The target is a contact-dependent growth inhibition system immunity protein from Brenneria.

Target sequence: MFSRLIPLWAKSNKQKYSSVKTLIGVFFGPDYDIFGQDINEIMINYTSTVNDASRAILRDQLNALLDIQDDAELDSIMSELAENQFRPEPWGETWRSYLSKIKNYLV

Starting nanobody, numbered sequentially: QVQLQESGGGLVQAGGSLRLSCAASGNVSDIFAMGWYRQAPGKEREFVAGIINERPRYADSVKGRFTISRDNAKNTVYLQMNSLKPEDTAVYYCAAITGSDMKFYWGQGTQVTVSS

Co-folded model of the target and the binder:
């Protein structure tokens, strides 16, 4: 129902994965250090600040991304969402392993 | 919707102390994190100290010398800076992060200058 004002074919990646984009842009953005020094600390602080509905939405979007089997396709989408502000490699992760780790905090 | 007003910067000799304050106004009940960043000329902004859920965090370069605290009744965060060094010279910015929109709000900055 809420997508009827948008062309049936055309939710953008930024619309489909808006909660993931926000997580990456804010909690893993250029000023991330206030939230923690590693993924664990950051995600503990993320989950302490959001409600159950927001966590469920984020989890659904992470599941949709992790269902993409082609790593090149996943990397392309994640590069778009991250807008050159975040890469998983300096954190010791791939995009897939990063998303899997994030998802484990959302149970 | 959140405004931040910093105060307490100035000129101090190495080894001295300063106390910075940052008062928040506007939609302050939505703030879940407050803290301090700093930017020296020609450098990128760097994290100094922050508080989330009453738990302080510090950058390694200031740990043991700086103390962050928060007065929730006044919606004010403080940075007590002791044993100041010339490399602490920077503009210090207060930051607040709101939970409903996950947005950073910044103050205008206050200059701290540590002379040798």
């Amino acid at each position: 129902m809420f997508s009827r004002l948008i062309p049936l074919w055309a939710k953008s990646n930024k619309q489909k994965y808006s909660s993931v984009k926000t997580l990456i842009g804010v909690f893993f953005g250029p000023d991330y250090d206030i939230f923690g020094q590693d993924i664990n600390e950051i995600m503990i602080n993320y989950t302490s600040t959001v409600n159950d509905a927001s966590r469920a939405i984020l989890r659904d979007q992470l599941n949709a991304l992790l269902d993409i089997q082609d790593d090149a396709e996943l990397d392309s989408i994640m590069s778009e969402l991250a807008e050159n502000q975040f890469r998983p490699e300096p954190w010791g992760e791939t995009w897939r392993s990063y998303l899997s780790k994030i998802k484990n905090y959302l149970v | 919707q959140v405004q931040l007003q910093e105060s307490g910067g100035g000129l101090v000799q190495a080894g001295g102390s300063l106390r910075l304050s940052c008062a928040a106004s506007g939609n302050v009940s939505d703030i879940f994190a407050m803290g301090w960043y700093r930017q020296a000329p020609g450098k990128e902004r760097e994290f100094v100290a922050g508080i989330i859920n009453e738990r302080p965090r510090y950058a390694d370069s200031v740990k043991g010398r700086f103390t962050i605290s928060r007065d929730n009744a006044k919606n004010t965060v403080y940075l007590q800076m002791n044993s100041l060094k010339p490399e602490d010279t920077a503009v210090y910015y207060c930051a607040a992060i709101t939970g409903s929109d996950m947005k950073f709000y910044w103050g205008q900055g206050t200059q701290v200058t540590v002379s040798s």

All structures and binding outcomes here were computed, with no experimental measurements behind them.

The first design carried Phe32Trp+Met102Gly. In the starting nanobody, Phe32 in CDR1 lay against target Phe27, Phe35 and Thr49, and Met102 in CDR3 against target Thr22, Val26 and Phe27. The pair made the nanobody a poorer predicted binder. Trp32 exchanged target Phe35 for Val50, while Gly102 only grazed Val26. Either loss of hydrophobic contact could have been responsible.

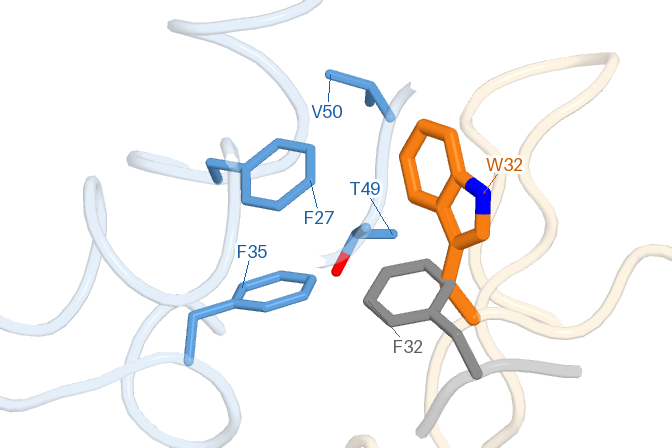
Phe32Trp, with the old side chain in gray, the new in orange, and target Phe27, Phe35, Thr49 and Val50 in blue. These views use one predicted model apiece and draw its polar contacts as dashes; the text goes by what most predictions agree on, which may be fewer bonds.

Arg57Thr replaced a CDR2 arginine that hydrogen-bonded to the backbone of target Asp33 and Ile34, rested on Gly36 and formed a salt bridge with Glu41. With this mutation, predicted binding weakened. Thr57 merely brushed Asp33, probably because a short, neutral side chain could not span the same polar groups.

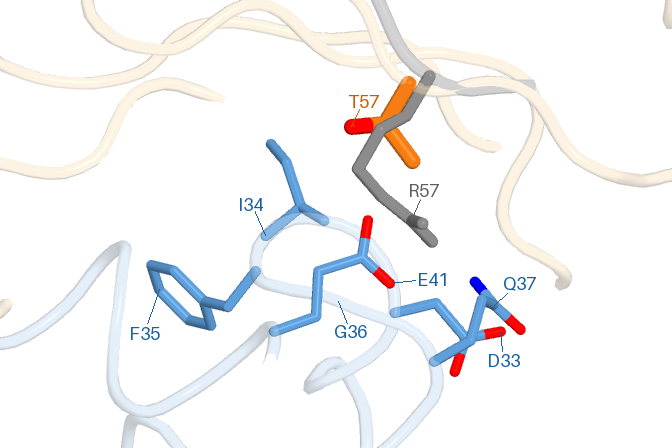
Arg57Thr beside target Asp33, Ile34, Gly36 and Glu41.

Phe104Leu changed a CDR3 ring that contacted target Val26, Asp31, Ile34 and Phe35. It was predicted to render the binder far less potent than the current lead, still the starting nanobody. No reliable bound structure emerged, but leucine may have been too small to cover this patch.

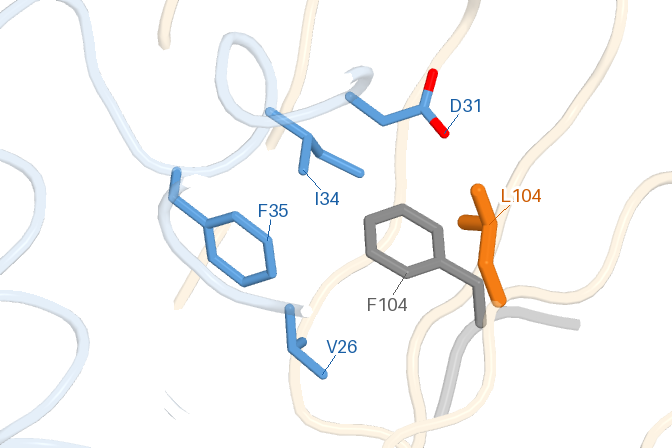
Phe104Leu among target Val26, Asp31, Ile34 and Phe35.

Gly50Gln+Arg55Gly altered CDR2, where Gly50 lightly touched target Ile34 and Arg55 hydrogen-bonded to target Asn45. Introduced into the current lead, the pair produced a large loss in computed binding. The binder could not be placed confidently, leaving crowding at position 50 and the missing hydrogen bond both possible causes.

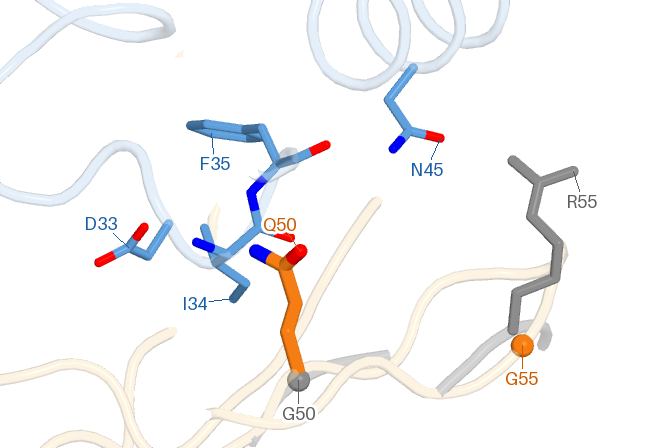
Gly50Gln+Arg55Gly overlaid on the earlier pose, near target Ile34 and Asn45.

Gly50Asp+Phe104Trp changed the glycine beside target Ile34 and the ring over target Val26, Asp31, Ile34 and Phe35. Relative to the current lead, this gave a much poorer predicted binder. The modelled complex was uncertain, and this design alone could not separate the two effects.

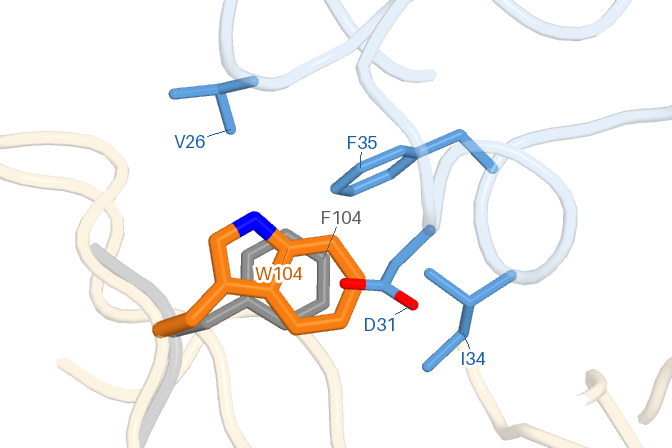
Phe104Trp overlaid on the earlier pose, with target Val26, Asp31, Ile34 and Phe35.

Asn53Gly+Arg57Thr replaced a CDR2 asparagine hydrogen-bonded to target Ser48, along with the arginine that held the target's backbone and Glu41. Predicted binding fell sharply. Gly53 made no lasting contact, and Thr57 only skimmed target Asp33 and Gln37. Since Arg57Thr alone had cost less, losing Asn53 probably added to the damage.

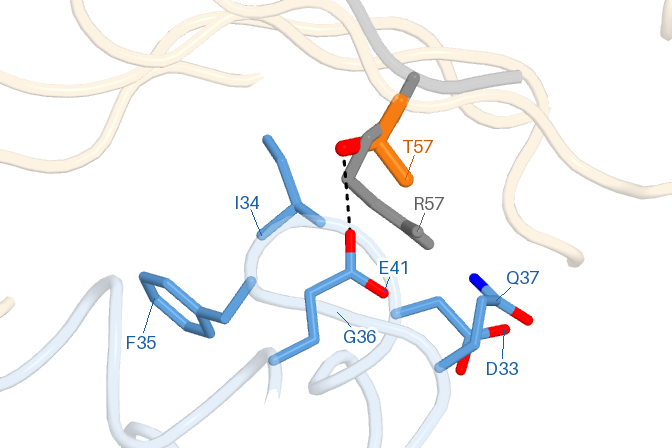
Arg57Thr with target Asp33, Ile34, Gln37 and Glu41.

Asn53His+Gly99Arg changed the same partner of target Ser48, plus a CDR3 glycine with no stable target contact. The pair rendered the binder more potent in the prediction and became the current lead. His53 hydrogen-bonded to target Ser48, Thr49 and the backbone of Asn45, Arg99 bonded to the backbone of Thr49, and both leaned on that threonine. These additions apparently outweighed binder Met102 losing its packing against target Val26, though neither mutation was tested alone.

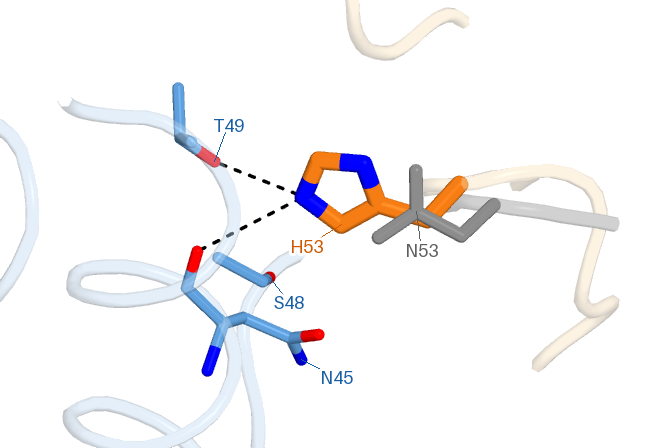
Asn53His facing target Asn45, Ser48 and Thr49.

Ile52Tyr enlarged a CDR2 residue that sat against target Phe35 and Asn45. In the current lead, it produced a large predicted loss of binding. Tyr52 kept Asn45 and hydrogen-bonded to target Thr49 but left Phe35, while binder Arg57 lost its bond to the Ile34 backbone. The bulky ring probably fitted poorly and disturbed its neighbors.

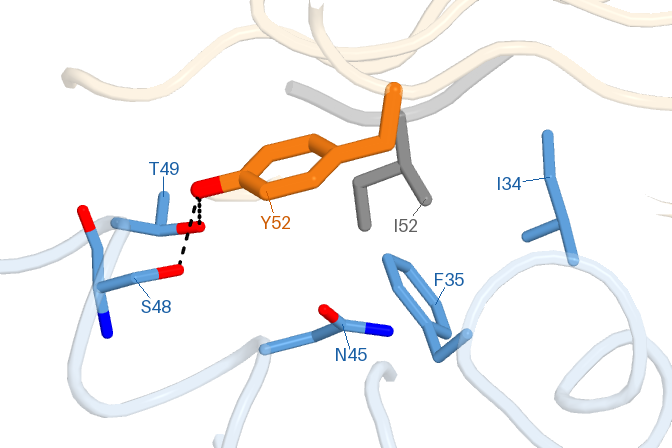
Ile52Tyr near target Phe35, Asn45 and Thr49.

Phe32Trp was next made alone, at the ring contacting target Phe27, Phe35 and Thr49. It made a far poorer predicted binder than the current lead. There was no dependable pose to inspect, but the larger indole may not have fitted where phenylalanine did.

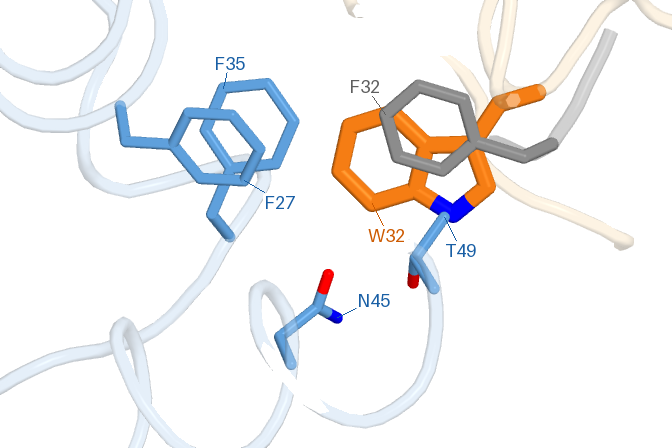
Phe32Trp beside target Phe27, Phe35, Asn45 and Thr49.

Phe104Trp was also made alone, at the ring contacting target Val26, Asp31, Ile34 and Phe35. With it, computed binding improved, and this design became the current lead. Trp104 kept all four contacts and added a hydrogen bond to the Val26 backbone, presumably through the indole NH that phenylalanine lacks. This pointed to Gly50Asp as the liability in the earlier pair, although the background had since changed.

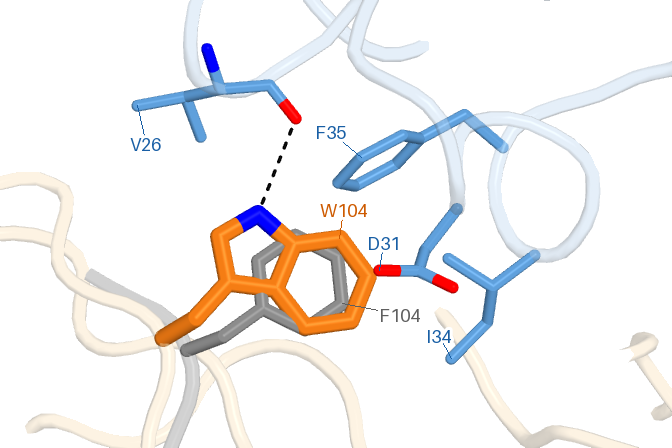
Phe104Trp against target Val26, Asp31, Ile34 and Phe35.

Arg57His replaced the arginine that, in this lead, bonded to the backbone of target Asp33 and Ile34 and lay on Gly36. It was expected to leave the binder much less potent. His57 scarcely reached Ile34. Binder His53 lost its bond to target Ser48 and binder Trp104 its hold on target Val26, although Met102 regained that valine. The shorter side chain seemed to unsettle the wider interface.

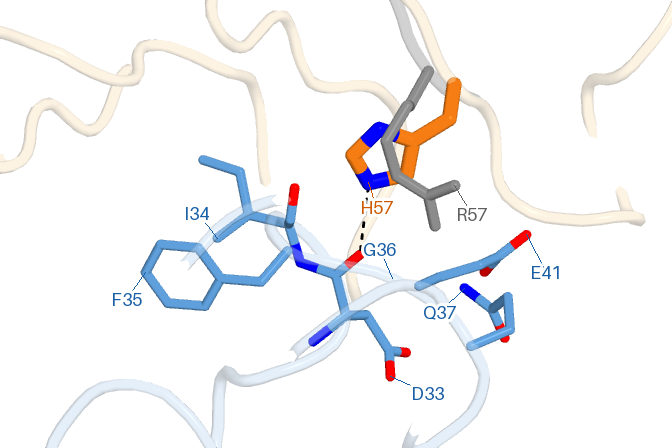
Arg57His near target Asp33, Ile34, Gly36 and Glu41.

Gly50Met+Arg57His changed the same backbone-binding arginine together with the glycine next to target Ile34. Introduced into the current lead, the pair caused a steep drop in predicted binding. No trustworthy complex was obtained, and because Arg57His was already costly alone, the methionine's share remained unclear.

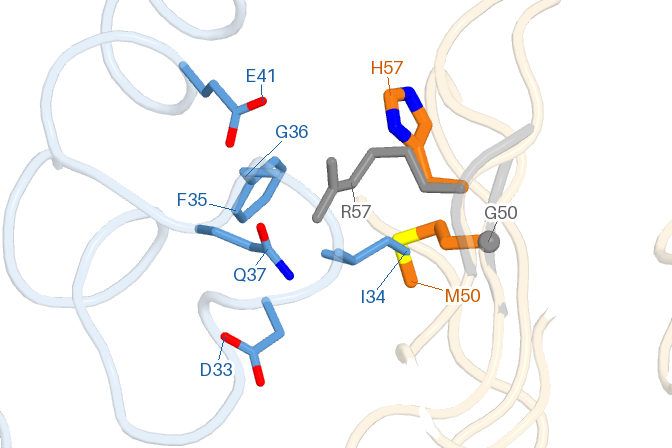
Gly50Met+Arg57His overlaid on the earlier pose, with target Asp33, Ile34 and Glu41.

Ile52Val+Ile97Val shortened two side chains: Ile52 against target Phe35 and Asn45, and Ile97 in CDR3 against target Ile34 and Phe35. The result was a better predicted binder, which became the current lead. Val52 kept its partners and added Ile34, whereas Val97 only grazed target Val26 and Phe35, and binder His53 lost its bond to Ser48. The smaller residues may have let the surfaces settle together, but the contacts did not clearly explain the gain.

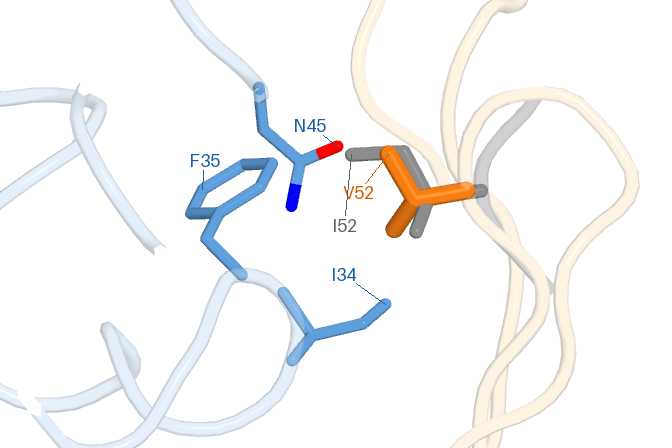
Ile52Val beside target Ile34, Phe35 and Asn45.

Gly50Ala+Arg99His altered the glycine near target Ile34 and the arginine bonded to the backbone of target Thr49. Modelled binding weakened greatly. Ala50 pressed against Ile34, and His99 touched Thr49 without the hydrogen bond. Despite some new contacts elsewhere, binder Val52 lost target Phe35 and Asn45. Either that rearrangement or the missing bond could have mattered.

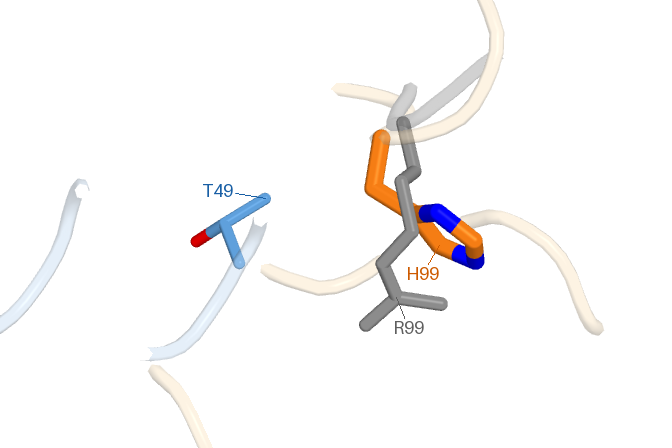
Arg99His next to target Thr49.

Phe32Ser put a small polar residue in place of the ring against target Phe27, Phe35 and Thr49. It was predicted to render the binder far less potent than the current lead. The pose was uncertain, but serine presumably could not cover the target's two aromatic rings.

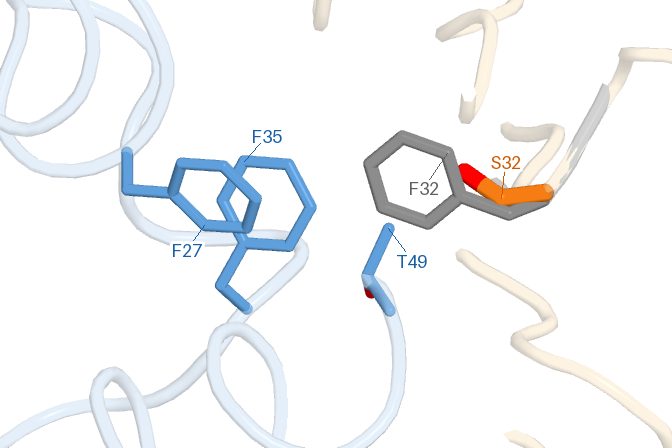
Phe32Ser overlaid on the earlier pose, with target Phe27, Phe35 and Thr49.

Arg57His+Val97Ile replaced the arginine linked to the target's backbone and Glu41, and the valine that brushed target Val26 and Phe35. In the current lead, the pair produced a large computed loss of binding. Both new residues packed against target Ile34 and Phe35, and His57 even kept both backbone bonds. However, the salt bridge vanished and binder Trp104 lost target Val26, suggesting that those backbone bonds were not sufficient.

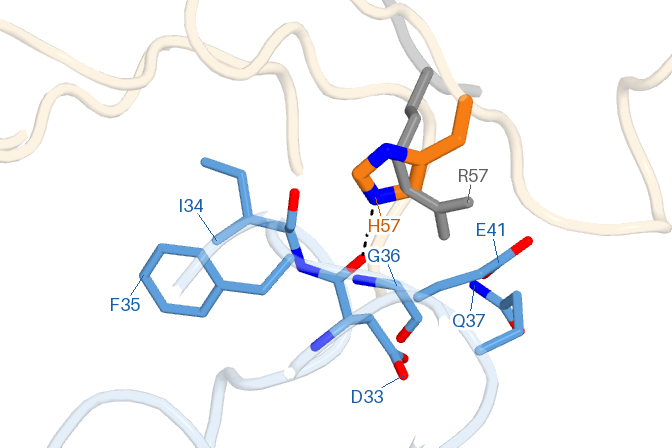
Arg57His with target Asp33, Ile34, Phe35 and Glu41.

Arg57Thr+Met102Leu changed that arginine and the methionine lying across target Thr22, Val26 and Phe27. This made a much poorer predicted binder than the current lead. Thr57 traded the arginine's contacts for target Gln37, Leu102 lost Thr22, and binder Val52 and His53 also shed contacts. Arg57Thr probably contributed, given its earlier result, while the leucine's own effect was unresolved.

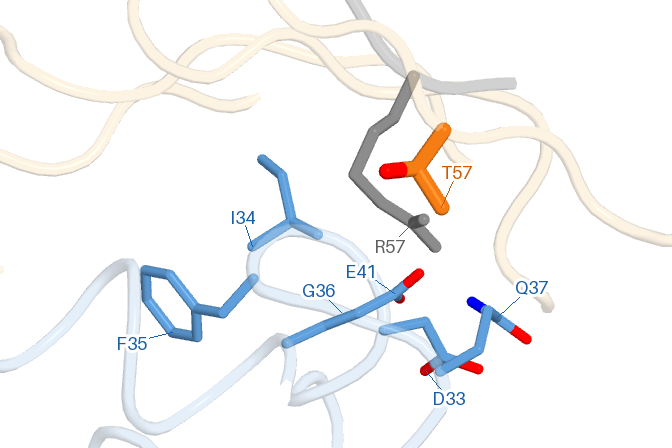
Arg57Thr beside target Asp33, Gly36, Gln37 and Glu41.

The best design overall carried Ile52Val+Asn53His+Ile97Val+Gly99Arg+Phe104Trp and was predicted to bind far better than the start, with a confidently modelled interface.

Final sequence: QVQLQESGGGLVQAGGSLRLSCAASGNVSDIFAMGWYRQAPGKEREFVAGIVHERPRYADSVKGRFTISRDNAKNTVYLQMNSLKPEDTAVYYCAAVTRSDMKWYWGQGTQVTVSS

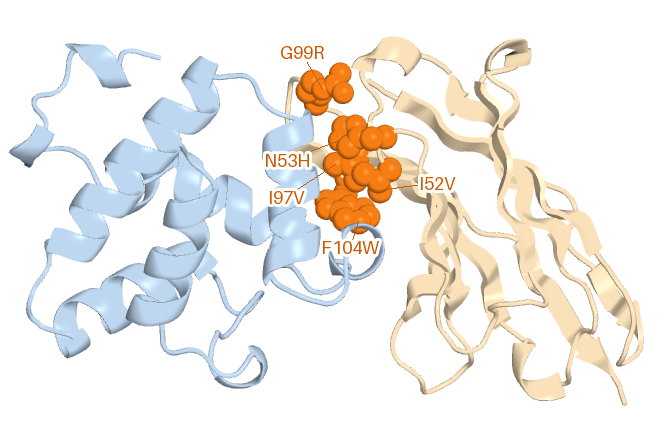
The final complex, with the target in pale blue, the binder in pale orange and the mutated side chains as orange spheres.

The predictions favored closely sized hydrophobic side chains over target Val26, Phe27, Ile34 and Phe35: on the binder, phenylalanine at 32, tryptophan at 104, valines at 52 and 97 as a pair, and the retained Met102. Around this patch they favored polar anchors, with binder Arg57 reaching the backbone of target Asp33 and Ile34 and the charge of Glu41, and binder His53 and Arg99 together engaging target Thr49. Framework Tyr37, Arg45, Phe47 and Trp106, never varied, covered target Asp31, Asp33 and Ile34.

The predictions disfavored shorter replacements for binder Arg57, tryptophan or serine at 32, tyrosine at 52 and leucine at 104. Every design that replaced Gly50 also fared badly, though always alongside another mutation, so glycine remained the safer choice there.